# Nanobody variants against a Saccharothrix HEAT repeat protein

The target is a HEAT repeat protein from Saccharothrix, or possibly one domain of it: MLADIRTGDPQVANQALLELTYDDPDGDWVEPILLEHLAPKYDVRLRLLATTCLGHLARIHGKITRGTVVPTLRTLLSDPVVGGTAQDALDDIDQFAPAEPRARP

The starting nanobody, numbered sequentially rather than by an antibody scheme, is: QVQLQESGGGLVQPGGSLRLSCAASGSISSDNYMGWYRQTPGNQRELVATIDDDGRTAYADSLKGRFTISRENAENTVYLQMNSLKPEDTAIYYCKYAGYIGGFFYESYWGQGTQVTVSS

Folding the sequences together gives this model.
Amino acid sequence: MLADIRTGDPQVANQALLELTYDDPDGDWVEPILLEHLAPKYDVRLRLLATTCLGHLARIHGKITRGTVVPTLRTLLSDPVVGGTAQDALDDIDQFAPAEPRARP
Amino acid sequence: QVQLQESGGGLVQPGGSLRLSCAASGSISSDNYMGWYRQTPGNQRELVATIDDDGRTAYADSLKGRFTISRENAENTVYLQMNSLKPEDTAIYYCKYAGYIGGFFYESYWGQGTQVTVSS
Repeated sequence: MLADIRTGDPQVANQALLELTYDDPDGDWVEPILLEHLAPKYDVRLRLLATTCLGHLARIHGKITRGTVVPTLRTLLSDPVVGGTAQDALDDIDQFAPAEPRARP
Repeated sequence: QVQLQESGGGLVQPGGSLRLSCAASGSISSDNYMGWYRQTPGNQRELVATIDDDGRTAYADSLKGRFTISRENAENTVYLQMNSLKPEDTAIYYCKYAGYIGGFFYESYWGQGTQVTVSS
């Protein structure tokens, strides 16, 4: 799967990244892989998917490394390509992996 | 597709209360959350409150205790009770819906926004 991300074919890389995100049982291994693929050197569709998948990690696992992920996503908020997606990912993190335990109504 | 209908904004005195509502219709995912974000001119939208289909909530820290979100799942409608309103709560309040289809597909939709103005 890592080799598929590096192929240069955007559709193969996107599918591999999505599969890694859902296949990692606790998210700790894939999280730095997602963070790497936010960089401007990567294809825009891969950047968008990596941003979305950080939100998926929070949703799937109920946790995320907030000290690293949140500041990184916040630097992207003004990016004209990924900023809206970064906001969606931050919203997911707030909903599913908050810093404090969530109250139920 | 999901459509959002917002209501309940307006002008209110400091210390007053307002209740916002947002009804979602269309293809509603069973795995979703809804809520409000607010925006002032020249600033990014900021979280106010959200609630998912299981009733789990998130609030902006600064608003905790003054604002309460609730949800009627049968109508896919969320309510924001805003108490002890202050001039700094003046903003456009946007409803958001975010849903997950099949565990893979994410979608989000925003309402048109409703103005809340807190002024003497």

All structures and outcomes described here are computed predictions, and none has been checked by experiment.

## Asp54→Tyr and Arg56→Phe

What happens when the binder's CDR2 takes Asp54→Tyr and Arg56→Phe?

Predicted binding is weaker than for the starting design. Originally, the backbones of Asp54 and Arg56 hydrogen-bond to the target's Arg104 and Gln95, respectively. Removing Arg56 might ease charge repulsion with Arg104, but the variant cannot be placed reliably on the target, so its contacts are unknown.

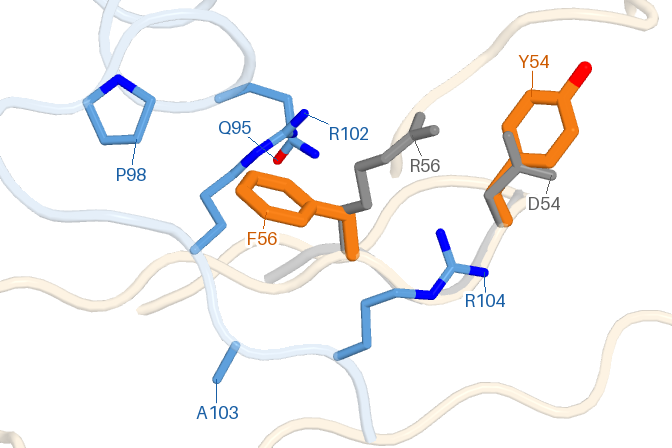
Arg56→Phe and Asp54→Tyr are overlaid on the earlier pose near target Gln95 and Arg104, with old side chains gray, new ones orange and target residues blue. Each close-up shows one of several predicted models, with close polar atoms joined by dashes; the discussion ignores those that don't recur across predictions.

## Gly55→Gln, Arg56→Met and Thr57→Glu

How does the same loop respond to Gly55→Gln, Arg56→Met and Thr57→Glu?

The set is expected to hurt binding. Gly55 only grazes the target's Arg104 and Pro105, while Thr57 hydrogen-bonds to the backbone of target Ala103. Losing glycine's flexibility could strain the loop, though the variant's pose is too uncertain to tell.

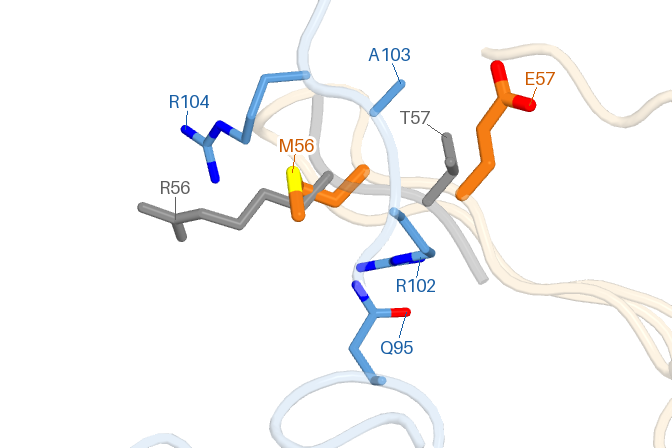
Arg56→Met and Thr57→Glu appear with target Gln95, Arg102, Ala103 and Arg104.

## Thr57→Val and Gly103→Ser

What do Thr57→Val in CDR2 and Gly103→Ser in CDR3 do together?

They are predicted to diminish binding. Valine resembles threonine in shape but has no hydroxyl to offer the target's backbone. The binder's Gly103 uses its own backbone to hydrogen-bond with target Tyr22 and Arg59. Without a dependable pose, it is unclear whether serine preserves this arrangement.

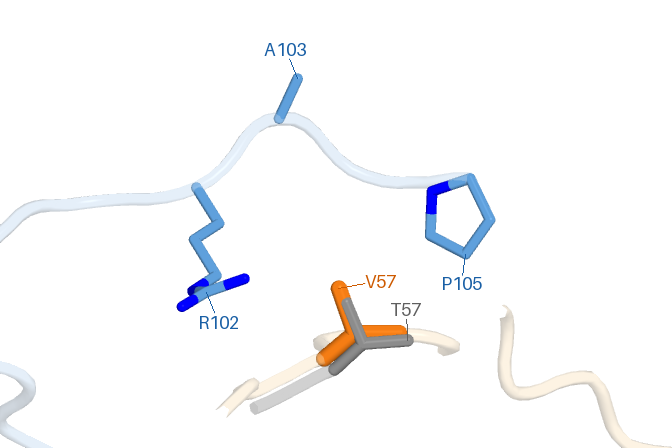
Thr57→Val is shown beside target Arg102, Ala103 and Pro105.

## Ile51→Phe and Tyr100→Met

How does the binder fare with Ile51→Phe in CDR2 and Tyr100→Met in CDR3?

Its predicted binding weakens, and no convincing pose emerges. Ile51 has little contact with the target, but Tyr100 rests against target His56, Arg59 and Phe96 and hydrogen-bonds to Asp92. Methionine supplies neither the ring nor the hydroxyl, a plausible cost that cannot be separated from the added bulk at 51.

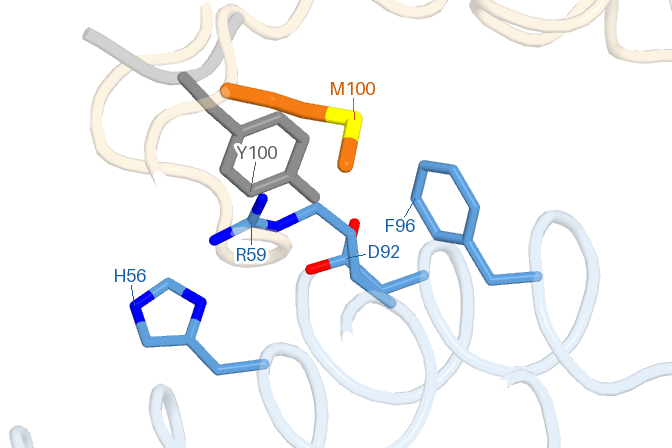
Tyr100→Met is overlaid on the earlier pose among target His56, Arg59, Asp92 and Phe96.

## Tyr33→Asp and Thr50→Asp

What follows from Tyr33→Asp in CDR1 and Thr50→Asp in CDR2?

Binding is expected to suffer. Tyr33 lies against the target's Asp91, Asp92, Gln95 and Phe96 and hydrogen-bonds to Asp92, while Thr50 hydrogen-bonds to Gln95. The variant has no reliable placement, perhaps because it removes a ring and brings negative charge to an already acidic helix.

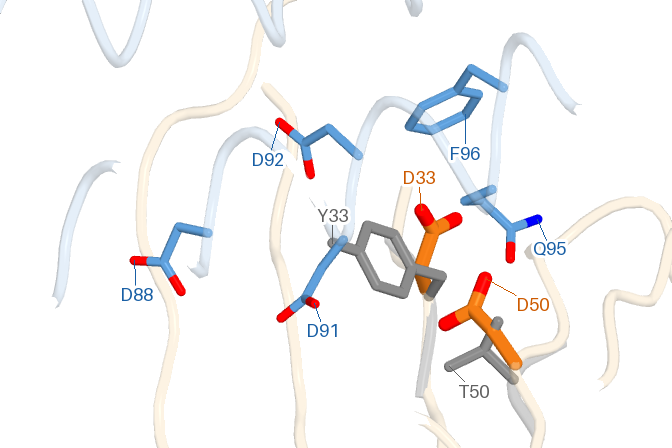
Tyr33→Asp and Thr50→Asp are overlaid on the earlier pose near target Asp91, Asp92, Gln95 and Phe96.

## Tyr33→Phe and Tyr106→Leu

What is the effect of Tyr33→Phe in CDR1 with Tyr106→Leu in CDR3?

The prediction is for weaker binding, with an uncertain pose. Phenylalanine keeps the ring at 33 but drops the hydroxyl. Leucine gives up both at 106, where tyrosine touches and hydrogen-bonds to the target's Asp88. The pair does not reveal which loss matters.

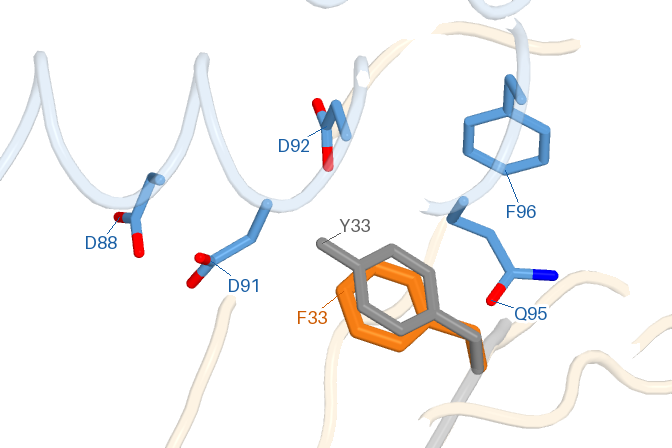
Tyr33→Phe is overlaid on the earlier pose beside target Asp91, Asp92, Gln95 and Phe96.

## Thr57→Ile, Ala58→Asn and Gly103→Ile

Where do Thr57→Ile, Ala58→Asn and Gly103→Ile leave the binder?

They leave it with weaker predicted binding. Isoleucine cannot make a side-chain hydrogen bond at 57, and its branching may restrict the backbone at 103, which meets target Tyr22 and Arg59. Ala58 merely brushes target Asp94 and Gln95. No trustworthy pose is available to settle the cause.

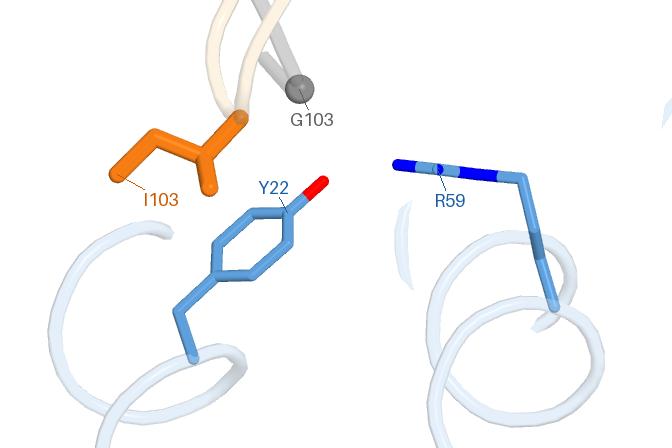
Gly103→Ile appears with target Tyr22 and Arg59.

## Asp31→Ile, Arg56→Phe and Ala58→Phe

How do Asp31→Ile in CDR1 and Arg56→Phe and Ala58→Phe in CDR2 affect binding?

Together they are expected to hurt. Asp31 forms a salt bridge with the target's Arg59, which isoleucine cannot do. That loss may contribute, as may crowding from the new rings near target Gln95, but the variant's position remains unresolved.

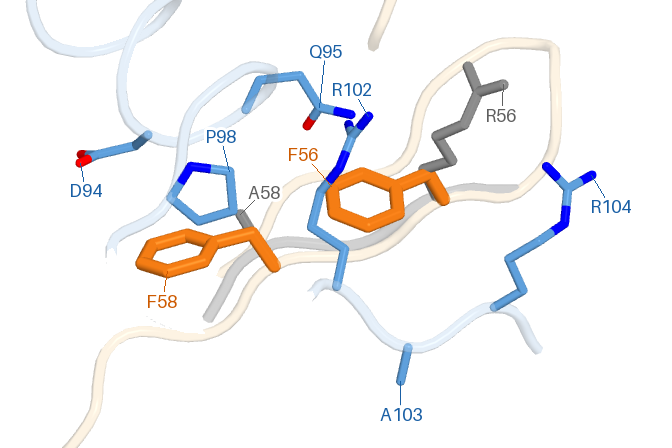
Arg56→Phe and Ala58→Phe are overlaid on the earlier pose near target Asp94, Gln95 and Arg104.

## Asp54→Tyr and Gly103→Leu

What comes of pairing Asp54→Tyr with Gly103→Leu?

Predicted binding falls. Both original residues hydrogen-bond through their backbones, Asp54 to target Arg104 and Gly103 to target Tyr22 and Arg59. New side chains need not break such bonds, and with no credible pose, the contacts do not explain the result.

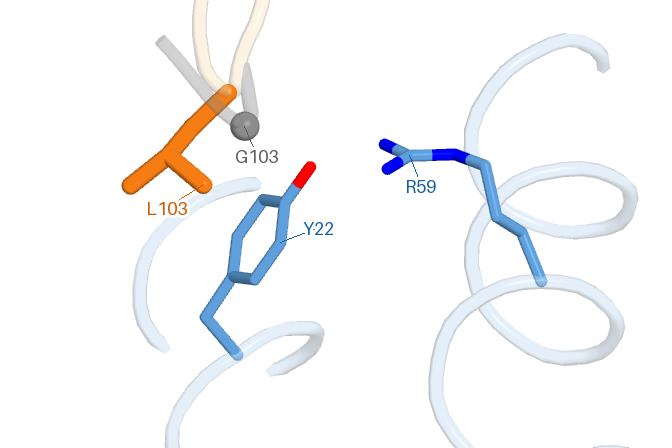
Gly103→Leu is shown next to target Tyr22 and Arg59.

## Tyr100→Phe and Tyr106→Asn

How does CDR3 respond to Tyr100→Phe and Tyr106→Asn?

This pair is predicted to diminish binding. Phenylalanine lacks the hydroxyl with which Tyr100 can bond to target Asp92, and asparagine lacks the ring that Tyr106 lays against target Asp88. The pose is doubtful, but the result suggests that at least one of these tyrosines is worth keeping whole.

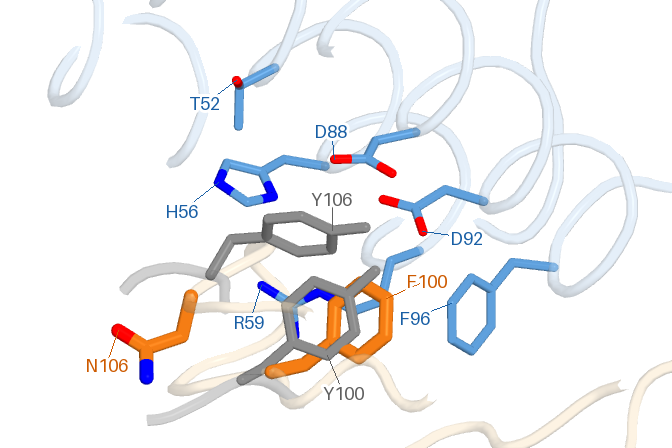
Tyr100→Phe and Tyr106→Asn are overlaid on the earlier pose near target His56, Arg59, Asp88, Asp92 and Phe96.

## Gly55→Arg and Ser108→Asp

What do Gly55→Arg in CDR2 and Ser108→Asp in CDR3 bring?

They bring weaker predicted binding and no settled pose. Gly55 sits near the target's Arg104, and Ser108 hydrogen-bonds to the target's Asp88. Each replacement would put a charge beside another of the same sign, so repulsion is a reasonable suspect.

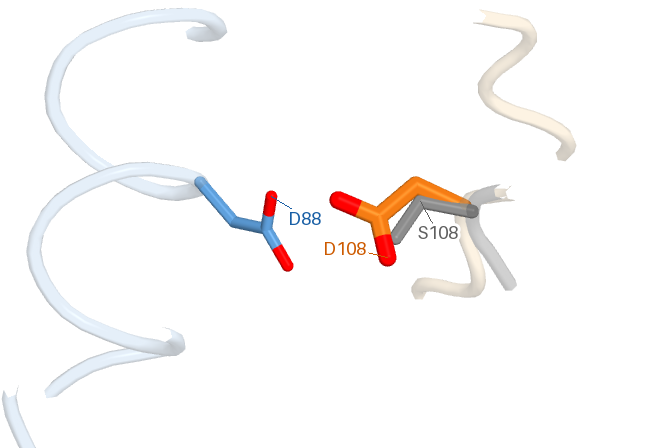
Ser108→Asp is overlaid on the earlier pose beside target Asp88.

## Tyr33→Arg and Gly55→Phe

How does a variant with Tyr33→Arg and Gly55→Phe compare?

It is expected to bind more weakly and cannot be positioned with confidence. Arginine could complement target Asp91 and Asp92, yet it may fit against Gln95 and Phe96 less well than an aromatic ring. Alternatively, CDR2 may depend on the glycine.

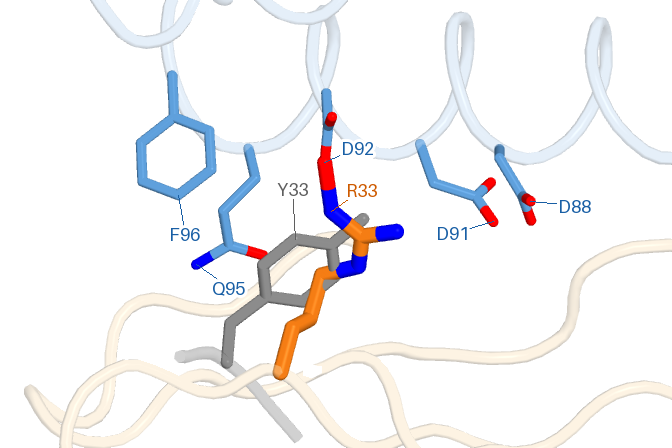
Tyr33→Arg appears with target Asp91, Asp92, Gln95 and Phe96.

## Arg56→Asn, Lys96→Ser and Ser108→Pro

What results from Arg56→Asn in CDR2 with Lys96→Ser and Ser108→Pro in CDR3?

The combination is expected to hurt binding. The binder's Lys96 forms salt bridges with target Asp88 and Asp91, which serine cannot replace, and proline lacks Ser108's ability to donate a hydrogen bond to Asp88. These losses may outweigh any relief of repulsion at 56, although the pose is unreliable.

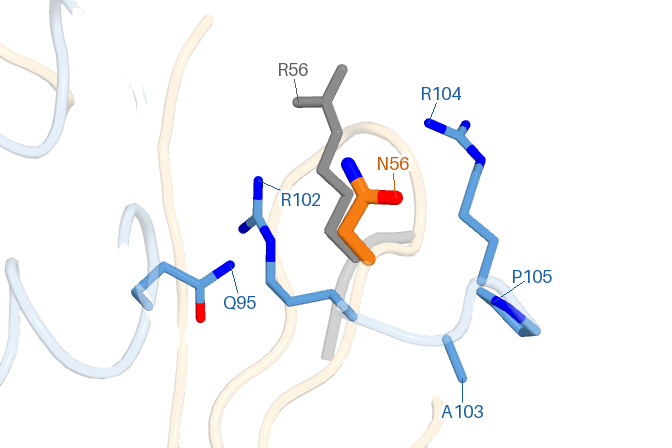
Arg56→Asn is overlaid on the earlier pose near target Gln95 and Arg102 through Pro105.

## Tyr33→Asn and Tyr100→Asp

What happens with Tyr33→Asn and Tyr100→Asp?

Predicted binding is weaker, so the starting nanobody remains the best design so far. Both tyrosines touch the target's Phe96 and hydrogen-bond to its Asp92. The variant lacks a convincing pose, possibly because short polar side chains leave this surface uncovered and the new aspartate repels Asp92.

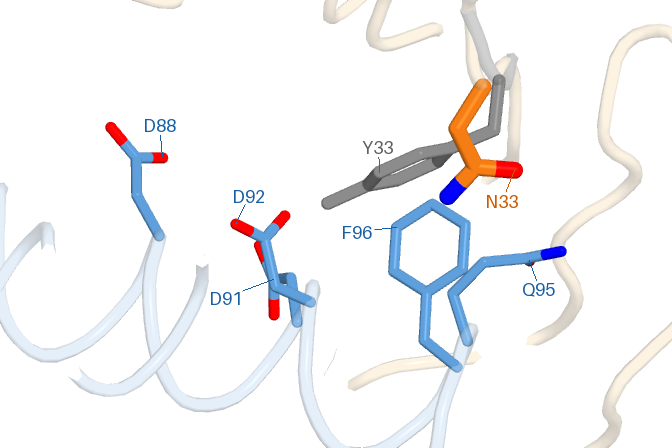
Tyr33→Asn is overlaid on the earlier pose among target Asp91, Asp92, Gln95 and Phe96.

## Asp54→Thr and Thr57→Phe

How does CDR2 fare with Asp54→Thr and Thr57→Phe?

Predicted binding is stronger, and both replacements are carried forward. Position 54 loses its backbone hydrogen bond to target Arg104 and has no lasting contact. Phe57 trades threonine's bond to target Ala103 for a backbone hydrogen bond to Arg102, and it lies against Arg102 and Pro105.

A broad ring may cover this stretch of the target better than the glutamate, valine or isoleucine tried earlier, though each came with other replacements. The gain comes despite the binder's Asp61 now lying near the like-charged target Glu100.

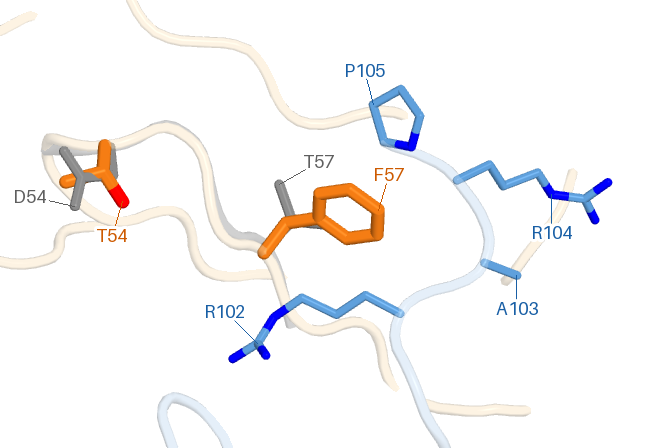
Thr57→Phe and Asp54→Thr are shown with target Arg102, Ala103, Arg104 and Pro105.

## Tyr59→Glu, Ala98→Arg and Gly103→Trp

What do Tyr59→Glu in CDR2 and Ala98→Arg and Gly103→Trp in CDR3 do to the best design so far?

They are predicted to boost binding, and all three are kept. The binder's Tyr59 and Ala98 had no persistent target contacts. Now Glu59 forms salt bridges with target Arg102 and Arg104, while Arg98 lies against target Asp88 and forms salt bridges with it and Asp92.

Trp103 retains the backbone hydrogen bond to target Arg59. The bond to Tyr22 goes, but the large ring settles against target Leu18, Thr21, Tyr22 and Ile60, a largely hydrophobic patch that serine, isoleucine and leucine may be too small to span. Elsewhere, the binder's Gly55 gains a backbone-to-backbone hydrogen bond with target Arg104, while Tyr33 loses some contact with target Asp92. Charge pairing and added packing could both contribute, and no variant separates them.

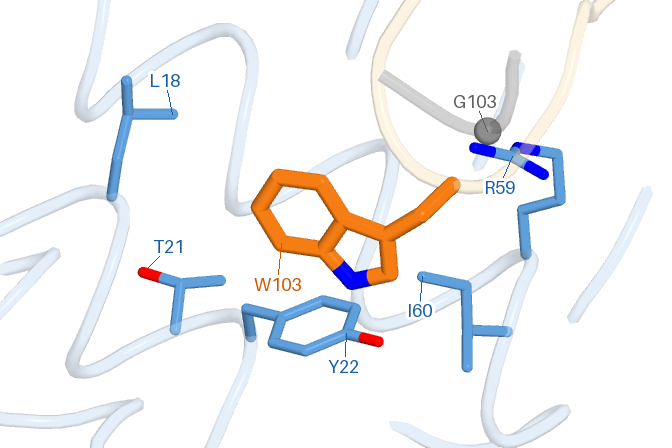
Gly103→Trp appears among target Leu18, Thr21, Tyr22, Arg59 and Ile60.

## Tyr33→Phe and Ser108→Asn

How does the best design so far respond to Tyr33→Phe and Ser108→Asn?

The pair is expected to help binding, and both are retained. Phe33 gives up the hydrogen bond to target Asp92 but stays against Gln95 and Phe96 and also touches Asp91. Ser108 no longer has a consistent contact in the preceding design, whereas Asn108 hydrogen-bonds to target Asp88. Meanwhile, the binder's Arg56 gains contact with target Phe96, and its Lys96 switches its salt bridge from Asp88 to Asp91.

Tyr33→Phe accompanied weaker predicted binding when paired with Tyr106→Leu. The difference may lie in keeping Tyr106 or in the replacements adopted since, including Arg98, which now also engages target Asp92.

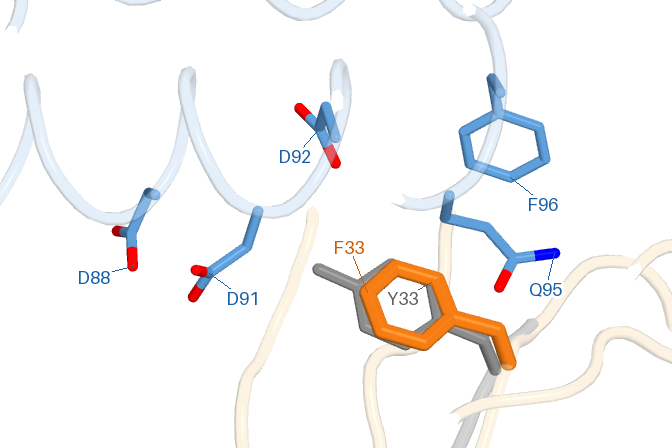
Tyr33→Phe is shown beside target Asp88, Asp91, Asp92, Gln95 and Phe96.

## The resulting design

The best design overall combines Tyr33→Phe, Asp54→Thr, Thr57→Phe, Tyr59→Glu, Ala98→Arg, Gly103→Trp and Ser108→Asn. Its predicted binding is far stronger than that of the starting nanobody, and its interface is modelled with confidence.

Its sequence is: QVQLQESGGGLVQPGGSLRLSCAASGSISSDNFMGWYRQTPGNQRELVATIDDTGRFAEADSLKGRFTISRENAENTVYLQMNSLKPEDTAIYYCKYRGYIGWFFYENYWGQGTQVTVSS

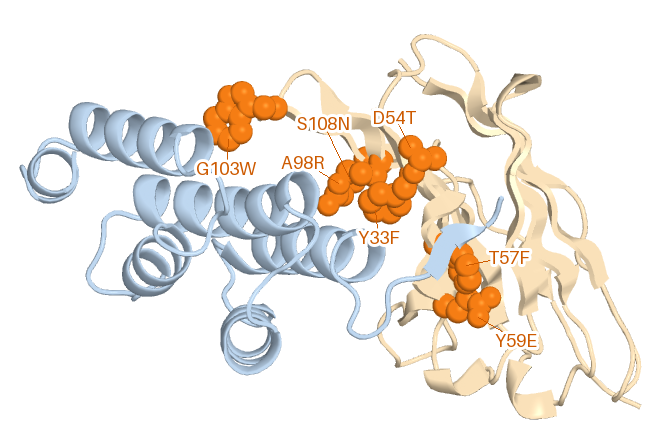
The whole final complex shows the target in pale blue and the binder in pale orange, with side chains that differ from the start as orange spheres.

## What this target wants from a binder

The predictions favor positive charges and hydrogen-bond donors facing the target's acidic helix of Asp88, Asp91 and Asp92. The binder supplies Lys96 and Arg98 for salt bridges and Tyr100, Tyr106 and Asn108 for hydrogen bonds. Opposite the target's arginines, acidic side chains are favored: binder Asp31 pairs with target Arg59, and binder Glu59 with target Arg102 and Arg104.

Aromatic rings provide much of the modelled packing. The binder's Phe33 and Tyr100 meet target Phe96, while its Trp103 and Phe104 cover the surface around target Leu18, Tyr22, Leu49 and His56. In CDR2, Phe57 and Gly55 pair their backbones with the target's Arg102–Arg104 strand, and the polar Thr50 and Asp52 hydrogen-bond to target Gln95.

The predictions argue against adding negative charge near the acidic helix, removing existing salt bridges, giving up the ring at binder position 33, or replacing Gly55, Tyr100 or Tyr106. Because every variant carries several replacements, and those with weaker predicted binding lack reliable poses, these preferences are firmer for the combinations than for any single residue.